Interviewer: The starting design is a 93-residue minibinder: EEEEEEEKEKLIEEGRAIIEKTTNSALKEEASKAFKALMNAKNADEAAKVAGKILEKLKAAAGGDEKGKKIAKQFLEFIEKYVEVLEEIEENQ

Its target is a pyridoxamine 5'-phosphate oxidase family protein from Glycomyces: MEHERKPVELRPEVAKGYLTHAEFGRVAFIVDGLPVIRPLNHVVVEGDIIVHTSHDSAFAQAVRARPDLPVAYETDEIEAHSHTGWSVLVRGTATDITGHPRAAQLGRQVPSWIDRPHDAVIAIRPHQVTGLRLTIGH

Here is the predicted structure of the unmutated complex.
């Protein structure tokens, strides 16, 4: 084996493409000084990450407690057998848009893998998008 | 070098093949527009911008269809590789 597995940095525009392709990711935010990570379905609309979740979720509560909540959002597709794939990290801010006139239409676009009530619509505005490609170096 | 130009030409043929196998007319139209924009891109920076402008349109055209989603992903992978080859060509100039 002559090569090590090395990540290749994706151009931000390409990384945004993979983010748009994906339907699932993880939001990270701070509650009481400690990080929390929650899995969410999403859709990208006009460059923003739209998520639809329970009003009582930890994320919805955190966003209501702090307008423009700093967050990280991560999504990936890594093959377990080959250990290759891609990952995308977004650093940005989250805003509760449930009261916005378009909220219902935006929320309906978000895939739902769990059949539960979803009554909070949150937009994550990307400030920085980075991506990695994991390749086999052999 | 000639090796990088051969890789570029091979990728162009792969991109064209993805479009040719696409049966969804809306998806084929959007992929064709993206491909034309890529062929007009003068450098890796311009090619990368095609990805940022096109993928929402490609996903919308796929319409939730699994075949369409797979084709849209294949086209994104093509764009990624094409950008990388352009970067390699630029580094050797």
């Amino acid at each position: 084996m002559e090569h090590e597995r090395k990540p290749v940095e994706l151009r931000p525009e390409v990384a945004k493409g993979y983010l748009t392709h994906a339907e699932f990711g993880r939001v990270a935010f701070i509650v009481d000084g400690l990080p929390v990570i929650r899995p969410l379905n999403h859709v990208v609309v006009e460059g923003d990450i739209i998520v639809h979740t329970s009003h009582d979720s930890a994320f919805a509560q955190a966003v209501r407690a702090r307008p423009d909540l700093p967050v990280a959002y991560e999504t990936d597709e890594i093959e377990a057998h080959s250990h290759t794939g891609w990952s995308v990290l977004v650093r940005g801010t989250a805003t509760d848009i449930t009261g916005h006139p378009r909220a219902a239409q935006l929320g309906r676009q978000v895939p739902s893998w769990i059949d539960r009530p979803h009554d909070a619509v949150i937009a994550i505005r990307p400030h920085q998008v980075t991506g990695l490609r994991l390749t086999i170096g052999h | 070098e000639e090796e990088e130009e051969e890789e570029k030409e091979k990728l162009i043929e792969e991109g064209r093949a993805i479009i040719e196998k696409t049966t969804n007319s809306a998806l084929k139209e959007e992929a064709s527009k993206a491909f034309k924009a890529l062929m007009n891109a003068k450098n890796a920076d311009e090619a990368a911008k095609v990805a940022g402008k096109i993928l929402e349109k490609l996903k919308a055209a796929a319409g939730g269809d699994e075949k369409g989603k797979k084709i849209a992903k294949q086209f994104l992978e093509f764009i990624e590789k094409y950008v990388e080859v352009l970067e390699e060509i630029e580094e050797n100039q």

How does the binder sit?

Designer: Every structure and effect on binding here comes from computation, not experiment. The binder's third and fourth helices lie against the target helix running from Glu13 to His21. Binder Ala48, Ala51, Leu55 and Leu76 pack along it, while salt bridges reach the target's Arg11, Glu23, Glu77 and Arg133.

Interviewer: Each trial alters the incumbent, the best binder so far. Does arginine in place of Glu80 raise binding?

Designer: It doesn't; predicted binding falls sharply. Glu80, on the fourth helix, touches target Leu10 and Val14, hydrogen-bonds to Tyr18 and pairs with Arg133. The variant has no reliable pose, plausibly because two positive charges would now meet.

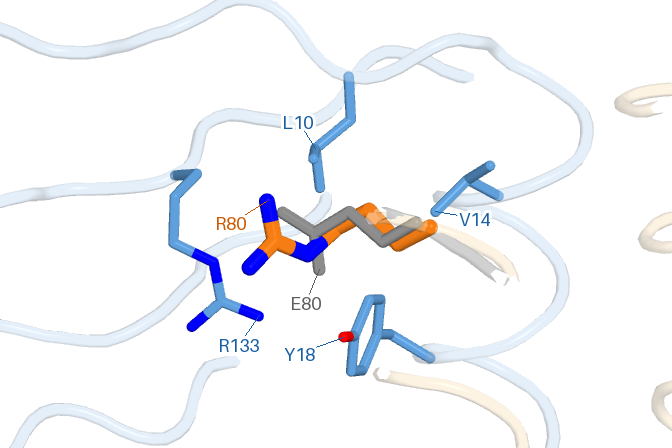
Arginine (orange) in place of Glu80 (gray), overlaid on the earlier pose, with target Leu10, Val14, Tyr18 and Arg133 in blue. Each close-up shows one of several predicted models, with close polar atoms joined by dashes; the discussion ignores those that don't recur across predictions.

Interviewer: Is arginine in place of Ala48 harmful or helpful?

Designer: Very harmful, the prediction says. This third-helix alanine nestles against target Arg11 and Glu13. With arginine the binder cannot be placed confidently, which suggests crowding or repulsion from Arg11.

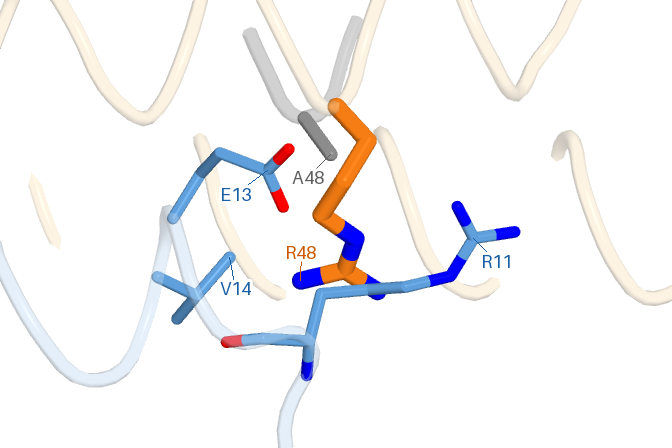
Arginine in place of Ala48, overlaid on the earlier pose, near target Arg11, Glu13 and Val14.

Interviewer: Does glutamine in place of Leu55 leave affinity intact?

Designer: No, predicted affinity drops. The third-helix leucine covers target Gly17 and Thr20. Glutamine keeps both and adds a hydrogen bond to target His21, so the contacts don't explain the loss. Perhaps burying a polar amide costs more than that bond repays.

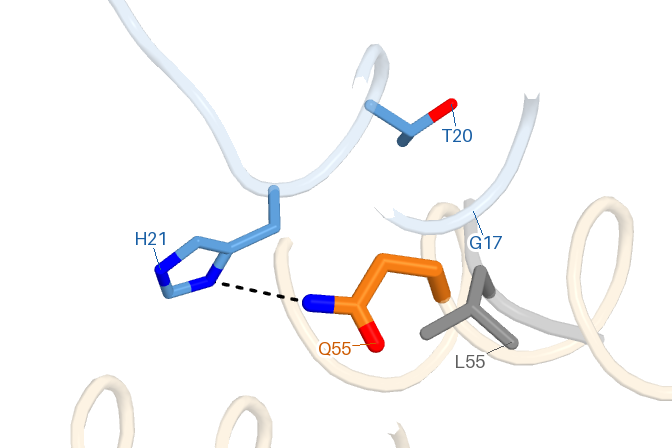
Glutamine in place of Leu55, with target Gly17, Thr20 and His21.

Interviewer: Is binding lower or higher with tryptophan in place of Glu87?

Designer: Much lower, as modelled. Glu87, on the fourth helix, forms a salt bridge with target Arg11. Bulky, neutral tryptophan cannot supply that pairing, and no convincing pose emerges.

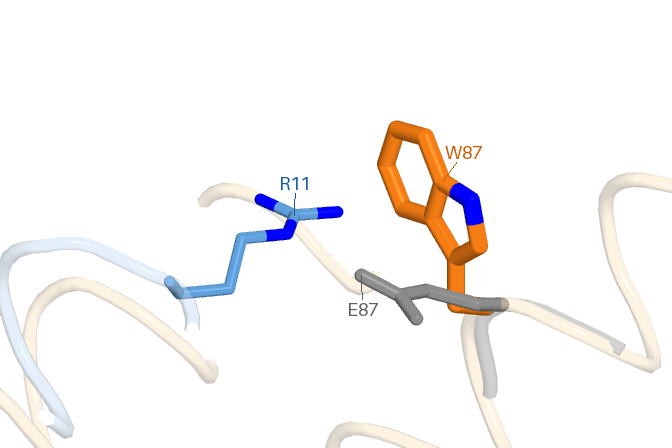
Tryptophan in place of Glu87, overlaid on the earlier pose, beside target Arg11.

Interviewer: Say whether proline in place of Glu56 raises binding.

Designer: It doesn't; predicted binding is about flat, and the incumbent stays. From the third helix, Glu56 touches target Val45 and hydrogen-bonds to the backbone of Glu46 and Gly47. Proline only grazes target Thr20, so those bonds seem dispensable here.

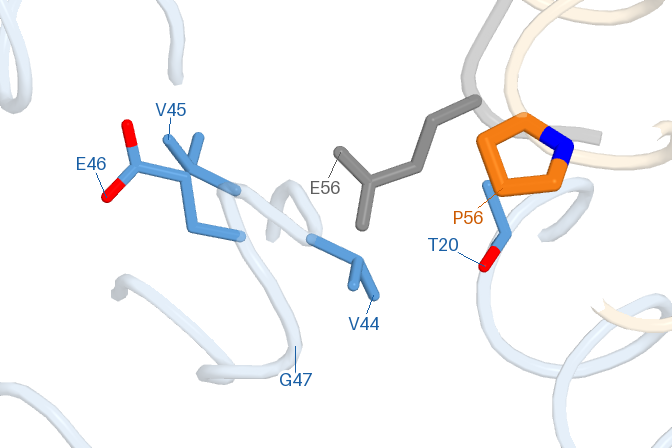
Proline in place of Glu56, with target Thr20 and Val44 through Gly47.

Interviewer: Are glutamate in place of Asp45, valine in place of Ala51 and histidine in place of Lys73 harmful or helpful?

Designer: Together, very harmful to predicted binding. Position 45 loses its salt bridge to target Arg11, and position 73 loses its own to target Glu77, though it still touches His21. Valine adds target Glu13 to its Val14 contact. The lost bridges may be responsible, but no substitution is isolated.

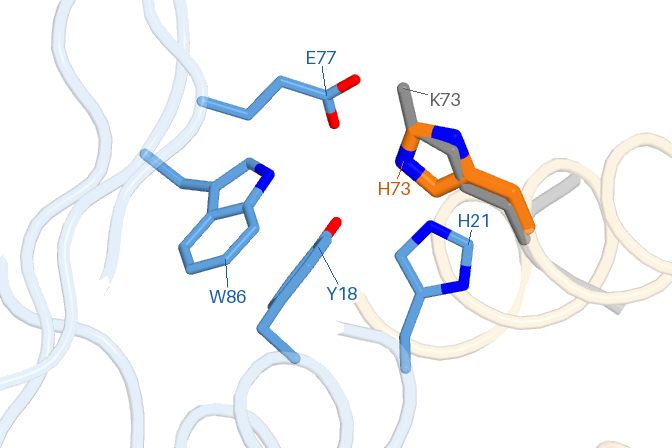
Histidine in place of Lys73, with target Tyr18, His21, Glu77 and Trp86.

Interviewer: Do leucine in place of Ala31, histidine in place of Lys59 and aspartate in place of Glu87 leave affinity unchanged?

Designer: No, predicted affinity actually increases, and all three enter the incumbent. Position 31, on the second helix, has no lasting target contact either way. Histidine stays against target Thr20 without lysine's hydrogen bond to its backbone, and the shorter aspartate keeps the bridge to target Arg11 with less packing. These contacts don't account for the gain.

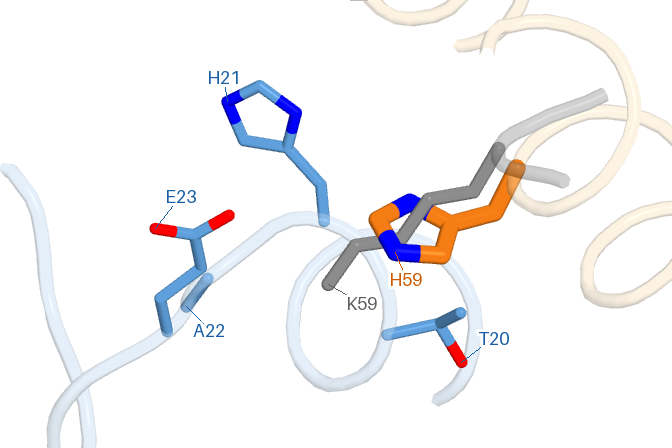
Histidine in place of Lys59, with target Thr20 through Glu23.

Interviewer: Is binding lower or higher with asparagine in place of Ala44, glutamate in place of Leu55 and asparagine in place of Lys73?

Designer: Far lower, by prediction, with no dependable pose. Ala44 merely brushes target Arg11, but Leu55 covers target Gly17 and Lys73 pairs with target Glu77. Burying an acid while removing a salt bridge could explain it.

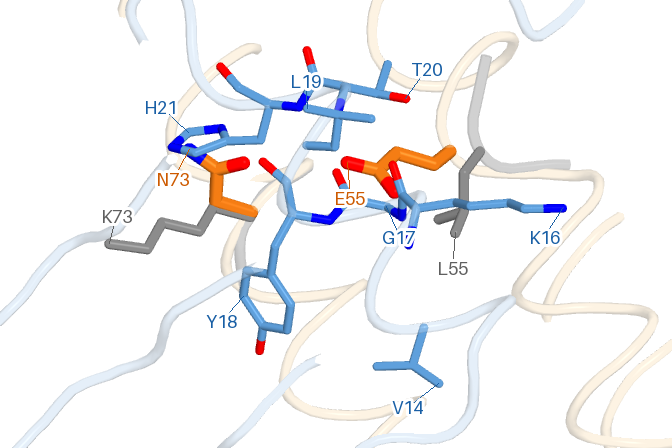
Glutamate in place of Leu55 and asparagine in place of Lys73, overlaid on the earlier pose, near target Gly17, Thr20 and His21.

Interviewer: Say whether isoleucine in place of Lys49, phenylalanine in place of Leu55 and leucine in place of Glu56 raise binding.

Designer: They don't; computed binding falls steeply. Position 49 still skims target Glu13, phenylalanine reaches target Thr20 as well as Gly17, and leucine loses Glu56's hydrogen bonds. The binder shifts, possibly to accommodate the rigid ring.

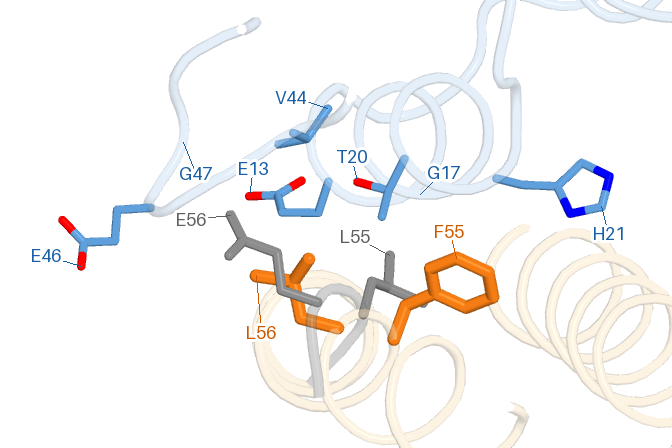
Phenylalanine in place of Leu55 and leucine in place of Glu56, with target Gly17, Thr20, Glu46 and Gly47.

Interviewer: Are phenylalanine in place of Ala44, valine in place of Asp45 and threonine in place of Ala48 harmful or helpful?

Designer: Severely harmful in the prediction, which leaves the pose uncertain. All three sit near target Arg11. Valine cannot make Asp45's salt bridge, and its enlarged neighbours may crowd the arginine.

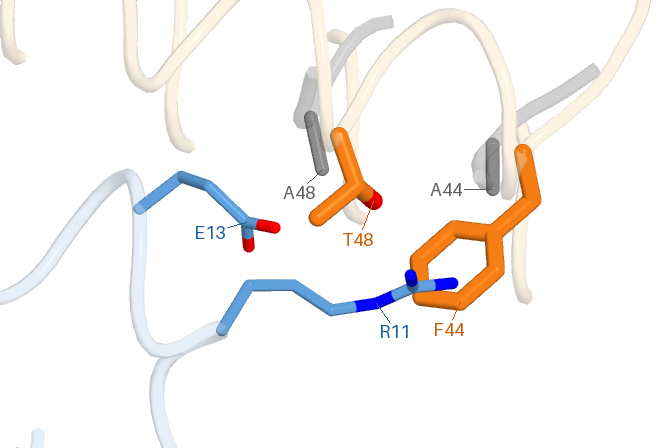
Threonine in place of Ala48 and phenylalanine in place of Ala44, overlaid on the earlier pose, with target Arg11 and Glu13.

Interviewer: On the current incumbent, does arginine in place of Ala48 leave affinity intact?

Designer: No, modelled affinity again drops sharply. Like alanine, arginine touches target Arg11, but it brings a like charge close. Binder Asp45 loses its bridge to Arg11, and contacts with target Gly47 and Tyr18 are lost too.

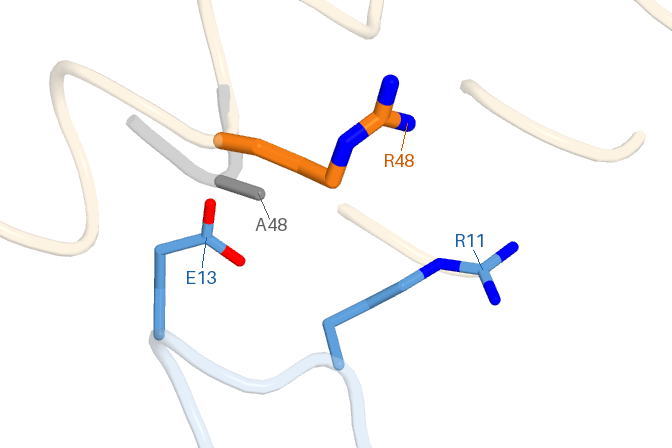
Arginine in place of Ala48, with target Arg11 and Glu13.

Interviewer: Is binding lower or higher with methionine in place of Leu55?

Designer: Higher, as predicted by the computation, and methionine joins the incumbent. Where leucine touches only target Gly17, methionine spans Gly17, Thr20 and His21. Binder Ala51 gains contact with target Val14, and binder Glu56 replaces His59 against target Thr20. A flexible, nonpolar chain probably suits this shallow patch, whereas glutamine has similar reach but is polar.

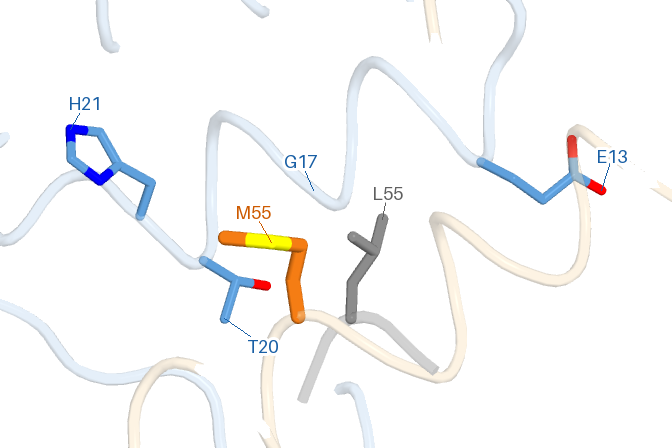
Methionine in place of Leu55, with target Glu13, Gly17, Thr20 and His21.

Interviewer: Say whether lysine in place of His59, glutamine in place of binder Glu77 and asparagine in place of Glu80 raise binding.

Designer: They don't; expected binding is far weaker, with no trustworthy pose. In the incumbent, His59 hydrogen-bonds to target Glu23, and both glutamates meet target Tyr18. Losing Glu80's bridge to target Arg133 is a plausible contributor.

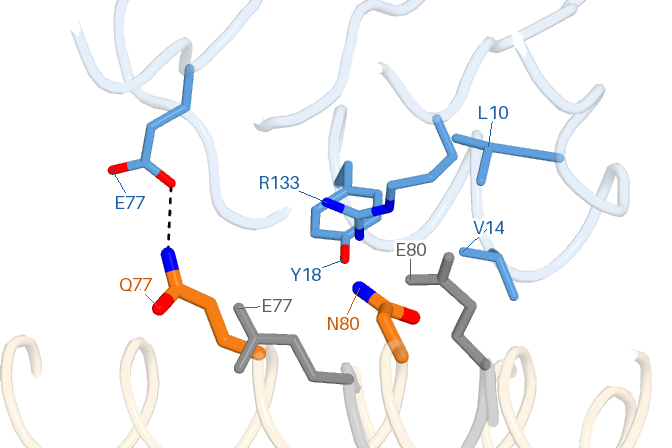
Asparagine in place of Glu80 and glutamine in place of binder Glu77, with target Leu10, Val14, Tyr18 and Arg133.

Interviewer: Are arginine in place of Lys69, glycine in place of Leu76 and alanine in place of binder Glu77 harmful or helpful?

Designer: Very harmful to computed binding, and the placement is unresolved. Arginine could preserve Lys69's pairing with target Glu23. The other two remove side chains that cover target Tyr18, and glycine may also loosen the fourth helix.

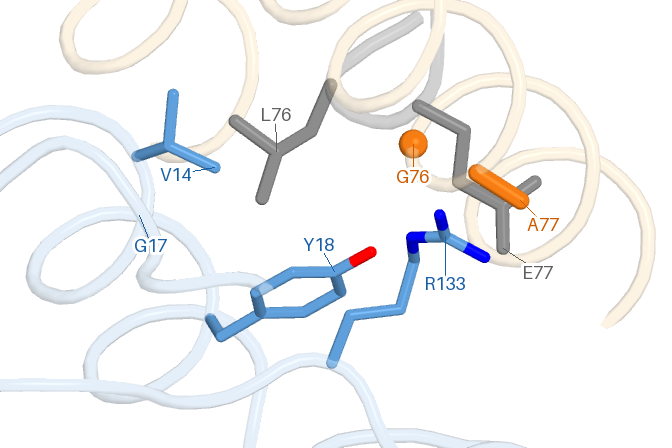
Glycine in place of Leu76 and alanine in place of binder Glu77, with target Val14, Gly17, Tyr18 and Arg133.

Interviewer: Do tyrosine in place of Glu56, aspartate in place of Val83 and glutamine in place of Glu88 leave affinity intact?

Designer: No, predicted affinity plunges. Tyrosine trades Glu56's packing and hydrogen bonds for glancing contacts. Aspartate adds a salt bridge to target Arg11, which valine only touches, and position 88 stays off the interface. Since proline is tolerated at 56, tyrosine's bulk or crowding among acids near Arg11 may matter more than the lost bonds.

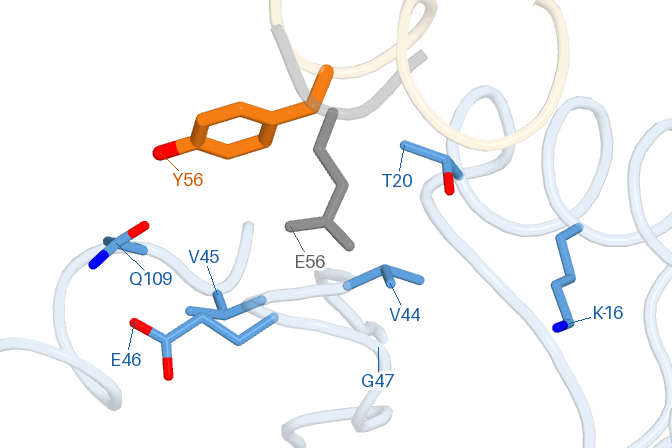
Tyrosine in place of Glu56, with target Thr20, Val44 through Gly47, and Gln109.

Interviewer: Is binding lower or higher with lysine in place of Ala48, leucine in place of binder Glu77 and proline in place of Glu80?

Designer: Much lower in the model, with no settled pose. Lysine would bring positive charge beside target Arg11, and leucine would alter the contact with target Tyr18. Proline removes Glu80's polar contacts and may kink the helix.

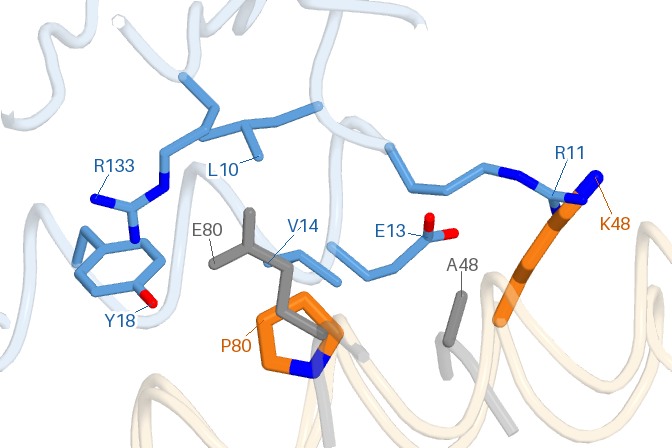
Proline in place of Glu80 and lysine in place of Ala48, overlaid on the earlier pose, with target Arg11, Glu13, Tyr18 and Arg133.

Interviewer: Say whether phenylalanine in place of Ala48 raises binding.

Designer: It doesn't; it greatly lowers predicted binding. The ring keeps alanine's contacts with target Arg11 and Glu13 and adds Pro12, while binder Glu56 leaves target Thr20. As phenylalanine is uncharged, size itself seems to be a problem here.

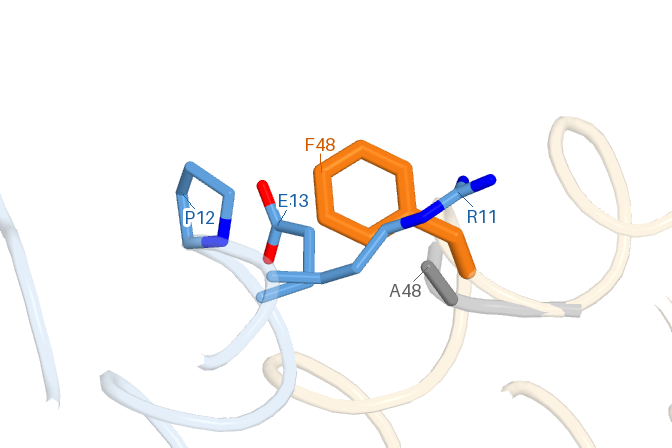
Phenylalanine in place of Ala48, with target Arg11, Pro12 and Glu13.

Interviewer: Which design is best overall?

Designer: The incumbent carrying Leu31, Met55, His59 and Asp87, predicted to bind far better than the start: EEEEEEEKEKLIEEGRAIIEKTTNSALKEELSKAFKALMNAKNADEAAKVAGKIMEKLHAAAGGDEKGKKIAKQFLEFIEKYVEVLDEIEENQ

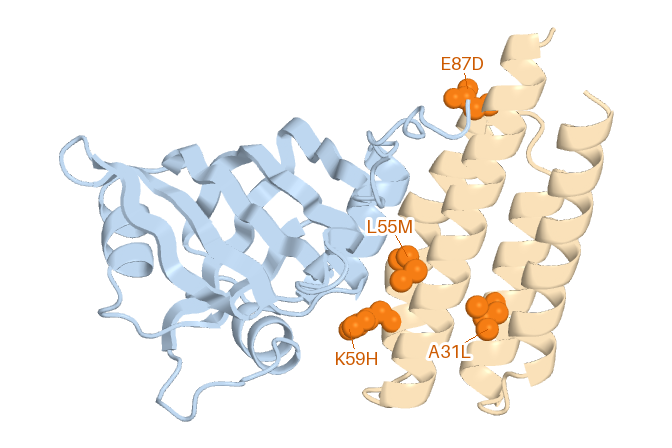
The final complex, with the target pale blue, the binder pale orange and side chains that differ from the start as orange spheres.

Interviewer: What does this target want from a binder?

Designer: The predictions favor acids facing its arginines: binder Glu80 at target Arg133 and Tyr18, and binder Asp45 and Asp87 around target Arg11. Along the target helix, they favor a small alanine at binder position 48 and a flexible, nonpolar methionine at 55. Binder Leu76's packing and Lys73's salt bridge look worth keeping, although they change only in combinations, as do positions 31 and 59.

They disfavor bulk or positive charge at binder position 48, a polar side chain at 55, charge reversal at 80 and a large aromatic at 87. Extra contacts alone don't ensure better predicted binding when size or polarity is mismatched.